The starting design was a 66-residue minibinder that lay against the strands and loops of its target, a Yippee domain-containing protein from Lamiales.

Target sequence: METTTLVRFDQNEDASFYLCRQCKTHVALQQELLHKIVHNHHGLFNNMVNVALGQNYAVVTDQITATASCINCNSNFGAKFISLKFETPAIKAGRFMIDMTNLLLWKGNRLVYAHTEEPVQNA

Starting binder: EEELKKLAIEKIKKAKFKNLTVESYKVSYFIDEDGYYVFLAIFYVLDENGKKEPVPYFIFIPKELQ

This is the structural model for those sequences.
């Protein structure tokens, strides 16, 4: 039986953080979101917790990424940049490109969908 | 931004994926903290089990072209 100690953020009125939409495992403080890409509902995250890394993919040897998923339920979030030939101020190895439609957001006193910030109906 | 998007698409068409079949992709962008466009594609590839997995690829466009 595999057991893992998950990171938990305090769920209080001053806290804001993202959760796995599927199982509500905490995955990132709100401030870790660096850029929101409105057109495709992705977000660039500086760091995440409780995320498992999967298979690496390489594009013409100048970028390597690993699939990023929920460590608790394996819901696919997106990918982590593992190796980059060229870095910019925003795109650096270690950062995550995440499909925010797979996340929820705790906003101090309510749970919302991360990409729309609309209330979760069964919250 | 359309001219930069066309350049980014041309770079994507030159990209190679090792041992993977690329099913589809979308090109998007954001503006970084220096005010420059950062273009990226989210490829959806099939793994060995037929599962779709997202693969982000950022497209470097030299600042002198922006």
């Amino acid at each position: 039986m595999e057991t893992t100690t998950l990171v938990r953020f305090d769920q209080n009125e001053d806290a804001s953080f993202y959760l796995c939409r599927q199982c509500k495992t905490h995955v990132a403080l709100q401030q870790e979101l660096l850029h929101k890409i409105v057109h495709n509902h992705h977000g660039l995250f500086n760091n995440m917790v409780n995320v498992a890394l999967g298979q690496n993919y390489a594009v013409v040897t100048d970028q390597i990424t690993a699939t990023a998923s929920c460590i608790n339920c394996n819901s696919n979030f997106g990918a982590k940049f593992i190796s980059l030939k060229f870095e910019t101020p925003a795109i650096k190895a270690g950062r995550f490109m995440i499909d925010m439609t797979n996340l929820l957001l705790w906003k101090g006193n309510r749970l919302v969908y991360a990409h729309t910030e609309e209330p979760v109906q069964n919250a | 931004e359309e001219e930069l998007k066309k350049l980014a698409i041309e770079k994507i068409k030159k990209a190679k994926f090792k041992n993977l079949t690329v099913e589809s992709y979308k090109v998007s962008y954001f503006i970084d903290e220096d005010g420059y466009y950062v273009f990226l594609a989210i490829f959806y590839v099939l793994d060995e089990n037929g599962k779709k997995e997202p693969v982000p690829y950022f497209i470097f466009i030299p600042k002198e072209l922006q």

The binder's third strand ran through the interface, setting P56 against target T65, A79, F81 and M97, and F58 against target Q63, L84, F86 and I91. From the other strands, binder F30, V38 and L40 covered a patch around target I37 and I91, while a loop carrying binder K16 and F17 met target V59 and V60. All structures and outcomes here are computed predictions, plausible but not verified by measurement.

## Step 1: Three neighbouring positions

As far as binding the target goes, V55->Y, P56->G and Y57->L together were predicted to be detrimental, so the start remained the baseline. The original residues had touched target Y57, V59, F81 and their neighbours. The variant could not be placed reliably, so no new contacts explain the result, though glycine may have loosened the strand.

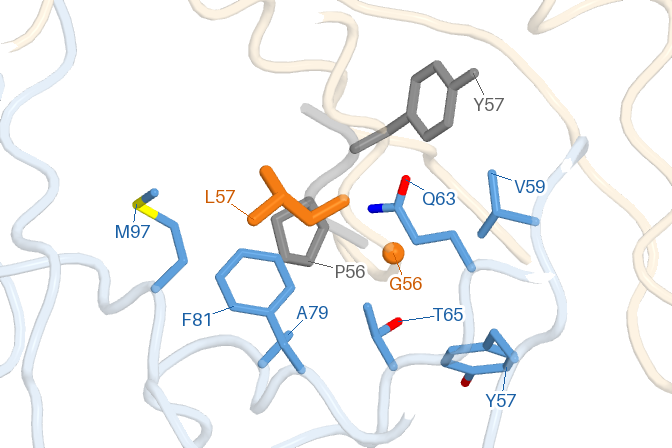
Binder Y57->L and P56->G near target V59, Q63 and F81, with old side chains gray, new ones orange and target residues blue. The close-ups each come from a single predicted structure, whose polar contacts are dashed; the description keeps to bonds found in a majority of the models.

## Step 2: A hydroxyl and a longer acid

Following F30->Y and D34->E, the modelled complex showed essentially unchanged binding, and the baseline stayed. Tyrosine kept the contacts with target H35, I37 and I91, though not A90, suggesting that either ring suited this patch. Binder E34 found no steady partner.

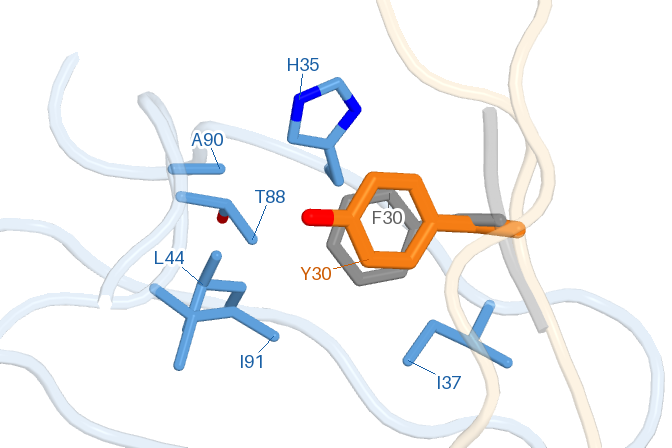
Binder F30->Y beside target H35, I37, A90 and I91.

## Step 3: Positions 47 and 57

The model suggested that D47->L with Y57->H enhanced recognition of the target, and both were kept. Histidine still lay against target V59 and Q63, but hydrogen-bonded to Q63 instead of D62. Binder L47 only grazed the target, while binder F60 gained contact with target F86. The smaller polar ring may have fitted better, but neither change was tested alone.

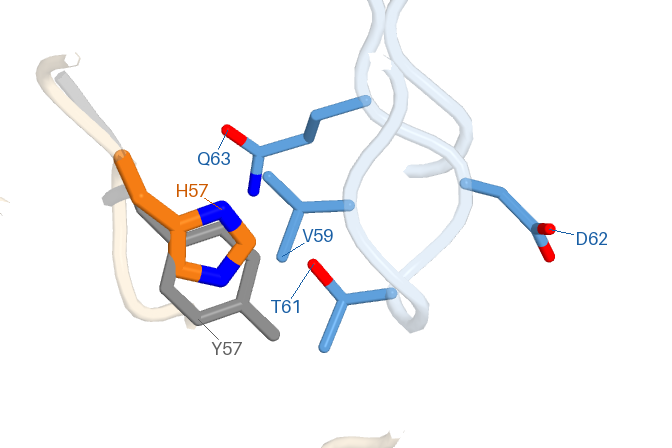
Binder Y57->H beside target V59, D62 and Q63.

## Step 4: Positions 56 and 57

For predicted binding, P56->Y with H57->A was beneficial, and this became the baseline. Proline had touched target A79 and M97. Tyrosine kept both, reached G78, and hydrogen-bonded to H42 and, through its backbone, to T65. Filling this site probably outweighed what position 57 gave up at target Q63.

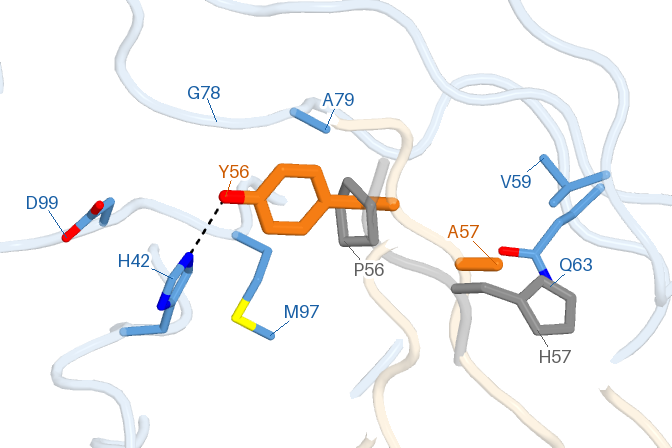
Binder P56->Y and H57->A among target H42, V59, A79 and M97.

## Step 5: Helix, loop and strand

Following K11->F, D34->E and I59->L, the complex showed impaired binding in the model, and none was kept. Binder F11 and E34 turned glancing contacts with target V60 and P89 into closer ones, but L59 drew clear and binder F58 exchanged packing against target F86 for Q63. Added contacts at the rim did not guarantee a gain.

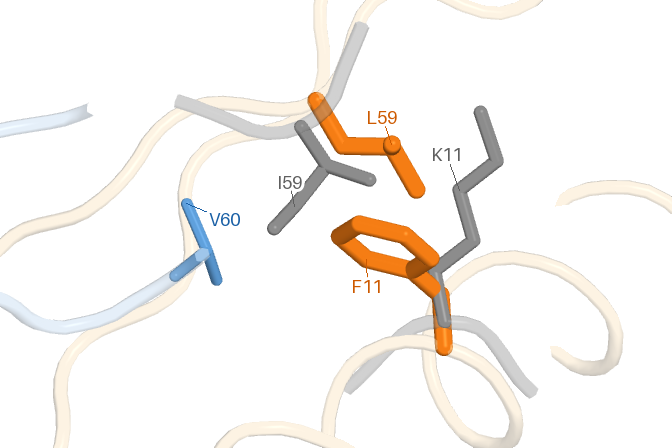
Binder K11->F and I59->L near target V60.

## Step 6: Positions 15, 53 and 56

The model suggested that A15->R, E53->A and Y56->F greatly hindered recognition, so the baseline stood. Lacking the hydroxyl, binder F56 lost the hydrogen bond to target H42. Binder A53 could not hydrogen-bond to target Y57, and R15 only brushed target V60, where alanine had nestled. Any of these losses could have contributed.

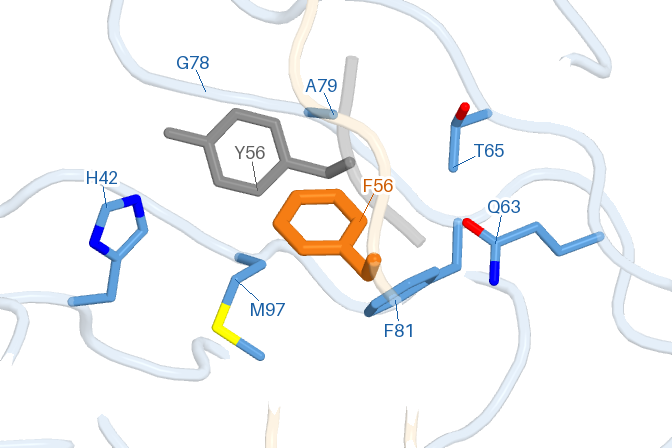
Binder Y56->F among target H42, A79, F81 and M97.

## Step 7: A charge reversal and a proline

In terms of expected binding, E10->K with P54->I was neutral, and neither was retained. Position 10 had no steady target contact before or after, and isoleucine gave up only proline's faint contacts with target T67 and N76. Little seemed to depend on either side chain.

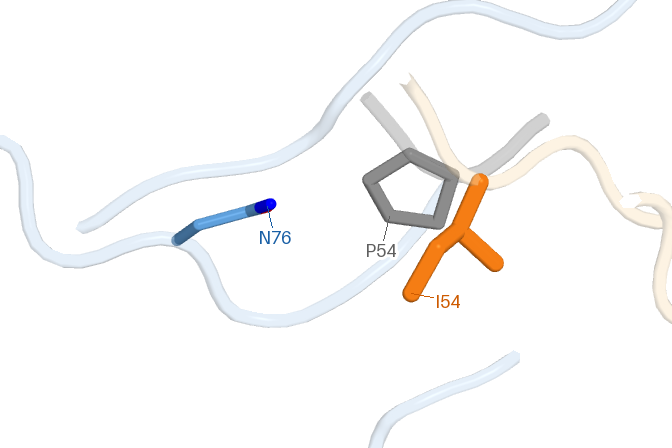
Binder P54->I near target N76.

## Step 8: Two hydrophobic exchanges

After A15->M and F58->L, computed binding was about the same, and the baseline held. Leucine kept the backbone hydrogen bond to target Q63 and contact with F81 and I91, but no longer reached L84, F86 or T88. Position 15 shifted from target V60 to V59. The ring at 58 appeared dispensable, unless methionine compensated.

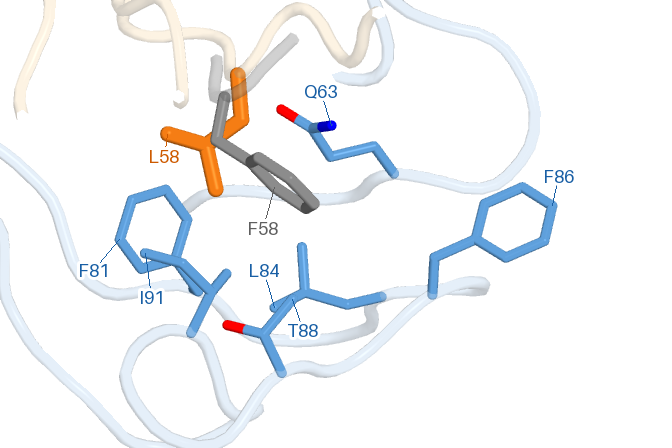
Binder F58->L among target Q63, F81, F86 and I91.

## Step 9: Three new rings

The model indicated that K16->F, L20->Y and V38->H hindered recognition, and they were dropped. Binder F16 reached target Y57 and V59 as binder F17 lost V59, while Y20 stayed against target Y57. Binder H38 added a hydrogen bond to target T88, but placing a polar ring against hydrophobic I91 may have cost more than the bond returned.

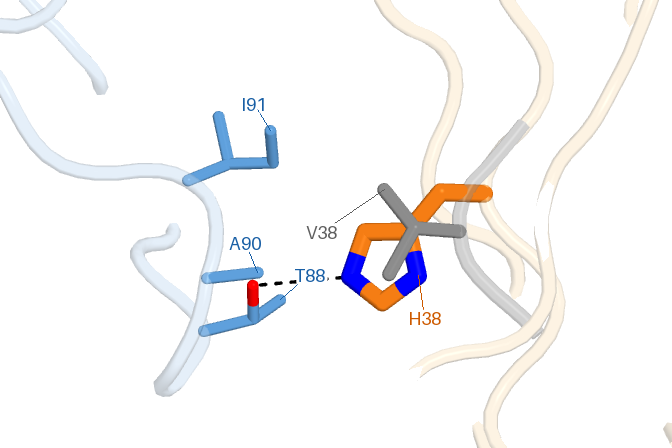
Binder V38->H beside target T88, A90 and I91.

## Step 10: Positions 29 and 57

Where binding was concerned, Y29->F with A57->R was predicted to be strongly detrimental, leaving the baseline in place. Either ring at 29 merely skimmed the target. Arginine still touched target V59 and added a salt bridge to D62, but binder Y56 lost its backbone hydrogen bond to target T65, and binder E33 its bond to target H35. Accommodating the long side chain may have shifted the binder.

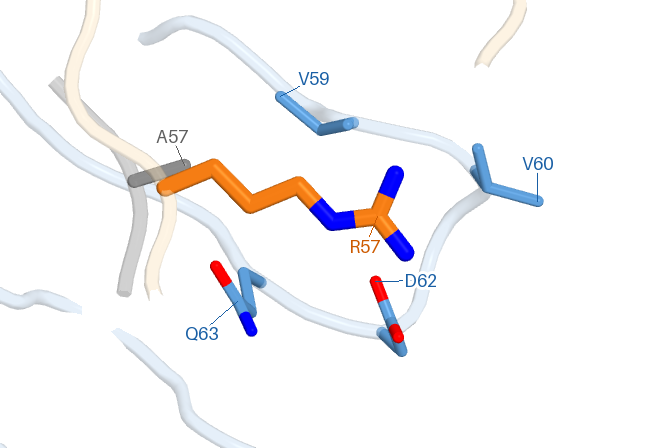
Binder A57->R near target V59, D62 and Q63.

## Step 11: Changes across the fold

Following K5->R, A15->L, E53->R and A57->H, the modelled complex showed improved binding, and all four were carried forward. Binder H57 regained target Q63, and L15 offered target V60 a larger hydrophobic group. Binder R53 lost glutamate's hydrogen bond to target Y57, and R5 stayed outside the interface. Elsewhere, binder Y29 paired its backbone with target V38. No single change could be credited.

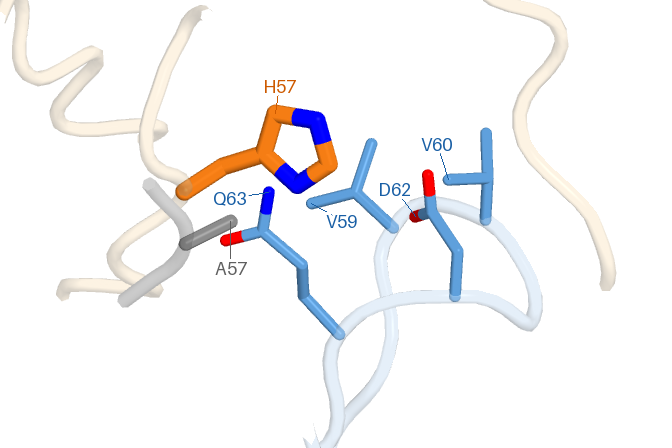
Binder A57->H near target V59, V60 and Q63.

## Step 12: Two acidic residues

The model suggested that K26->E with L47->D did not appreciably affect recognition, so the baseline was retained. Binder E26 came just within reach of target N40, and aspartate loosened leucine's contact with target Y57. That hydrophobic contact apparently mattered little.

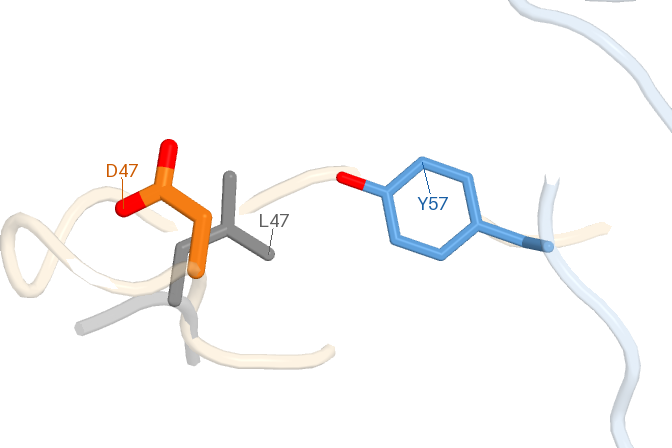
Binder L47->D beside target Y57.

## Step 13: The terminus and two valines

For binding to the target, E1->M, V27->L and V38->I were computed to be beneficial, and they entered the baseline. Only position 38 touched the target, meeting I91 before and after. Isoleucine's extra carbon may have improved that fit, though indirect effects were also possible: binder S28 and E33 gained hydrogen bonds to target N40 and T88, while binder Y29 lost its backbone pairing.

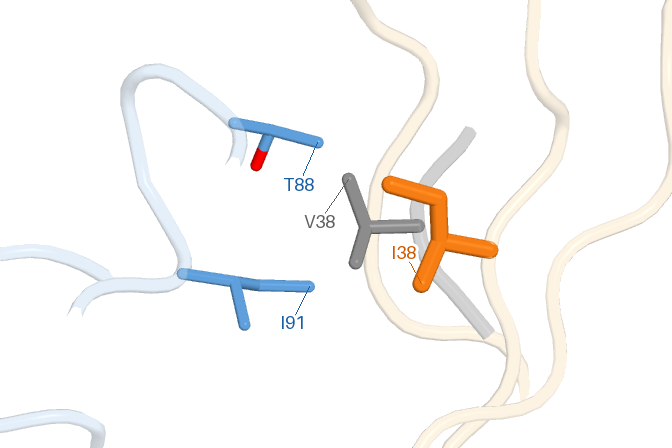
Binder V38->I beside target T88 and I91.

## Step 14: Two lysines and a proline

With K6->R, K16->W and P54->I, the complex showed improved predicted binding, and all were kept. Lysine 16 had only grazed target V59 and V60, whereas tryptophan paired its backbone with target T61. Binder F17 moved from target V59 to V60, and binder K18 settled against V59. Since R6 and I54 made no steady contact, this realigned loop was the likeliest explanation.

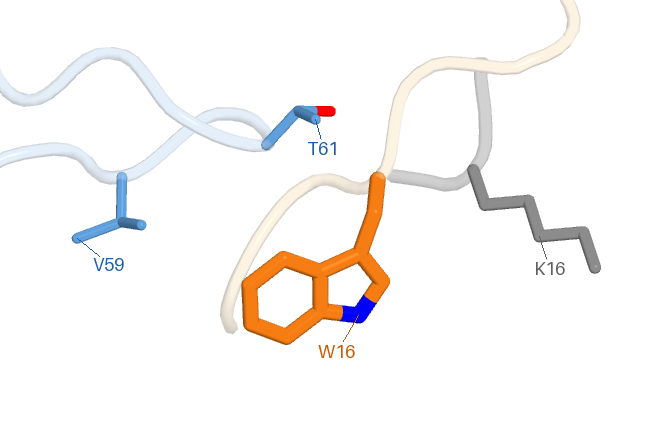
Binder K16->W near target V59 and T61.

## Step 15: Positions 15, 30 and 36

According to the model, L15->F, F30->Y and Y36->M severely hindered recognition, and the baseline stayed. Position 15 lost target V60, position 36 lost target F86, and binder W16 and K18 lost their backbone pairing with the target. Binder Y30 no longer reached target L44 or I91. Its tolerance in step 2 pointed toward the other changes, although the baseline had since altered.

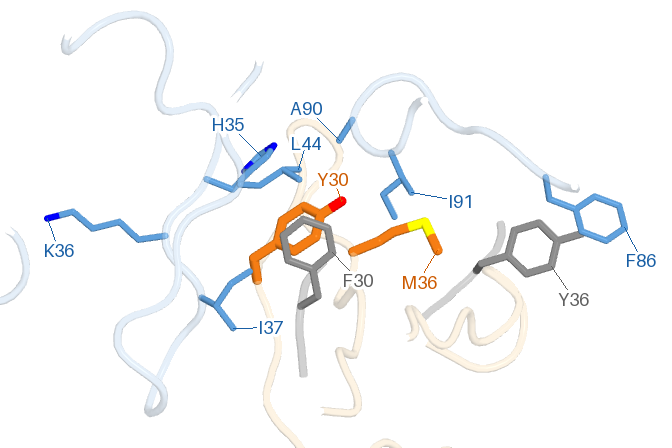
Binder F30->Y and Y36->M among target H35, I37, F86 and I91.

## Step 16: Positions 18 and 57

As for binding, K18->E with H57->F was predicted to be highly detrimental, and both were discarded. Binder E18 lost lysine's packing and backbone bond with target V59. Phenylalanine, unable to make histidine's hydrogen bond, left target V60 and Q63 for V59. Binder W16 also lost its bonds to target T61, suggesting that the loop had slipped.

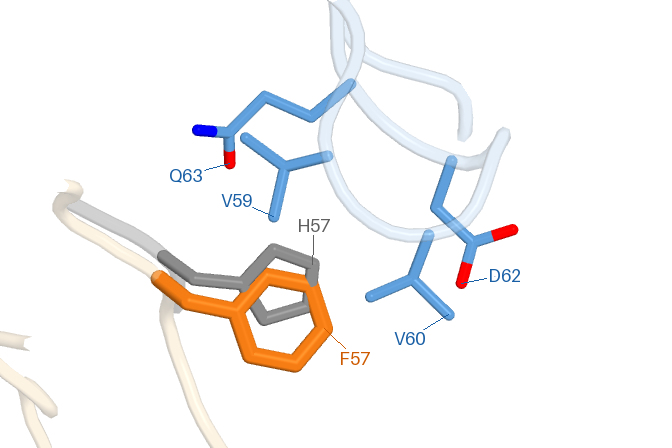
Binder H57->F near target V59, V60 and Q63.

## What the target wants

The best design came from step 14. Its predicted binding was far better than the start's, and its interface was modelled with confidence.

Final binder: MEELRRLAIEKIKKLWFKNLTVESYKLSYFIDEDGYYIFLAIFYVLLENGKKRIVYHFIFIPKELQ

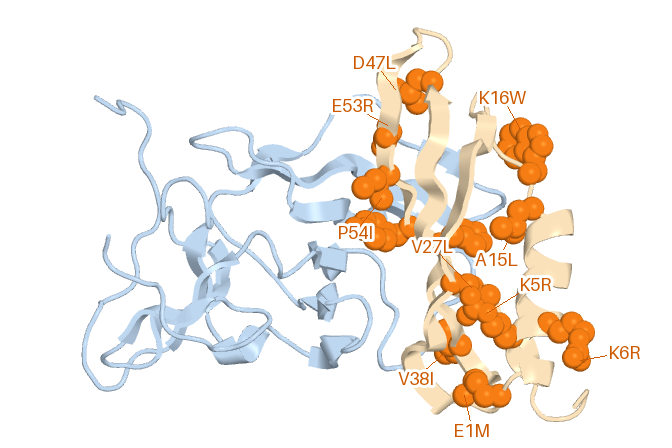
The final complex, with the target pale blue, the binder pale orange and side chains that differ from the start as orange spheres.

On the binder's third strand, the predictions favored tyrosine at 56, covering target A79 and M97 while hydrogen-bonding to H42, and histidine at 57, facing target Q63. Around target I37, F81 and I91 they favored hydrophobic cover from the binder: a ring at 30, isoleucine at 38, and phenylalanine or leucine at 58, alongside the unvaried L40. They also favored a binder loop of L15, W16, F17 and K18, pairing its backbone along target V59 to T61.

The changes to avoid, on these predictions, were glycine or phenylalanine at binder position 56, arginine, leucine or phenylalanine at 57, histidine at 38, methionine at 36, arginine or phenylalanine at 15, and glutamate at 18. Each came with other changes, so these remain inferences. A new salt bridge or hydrogen bond was no assurance of better predicted binding when established contacts were lost around it.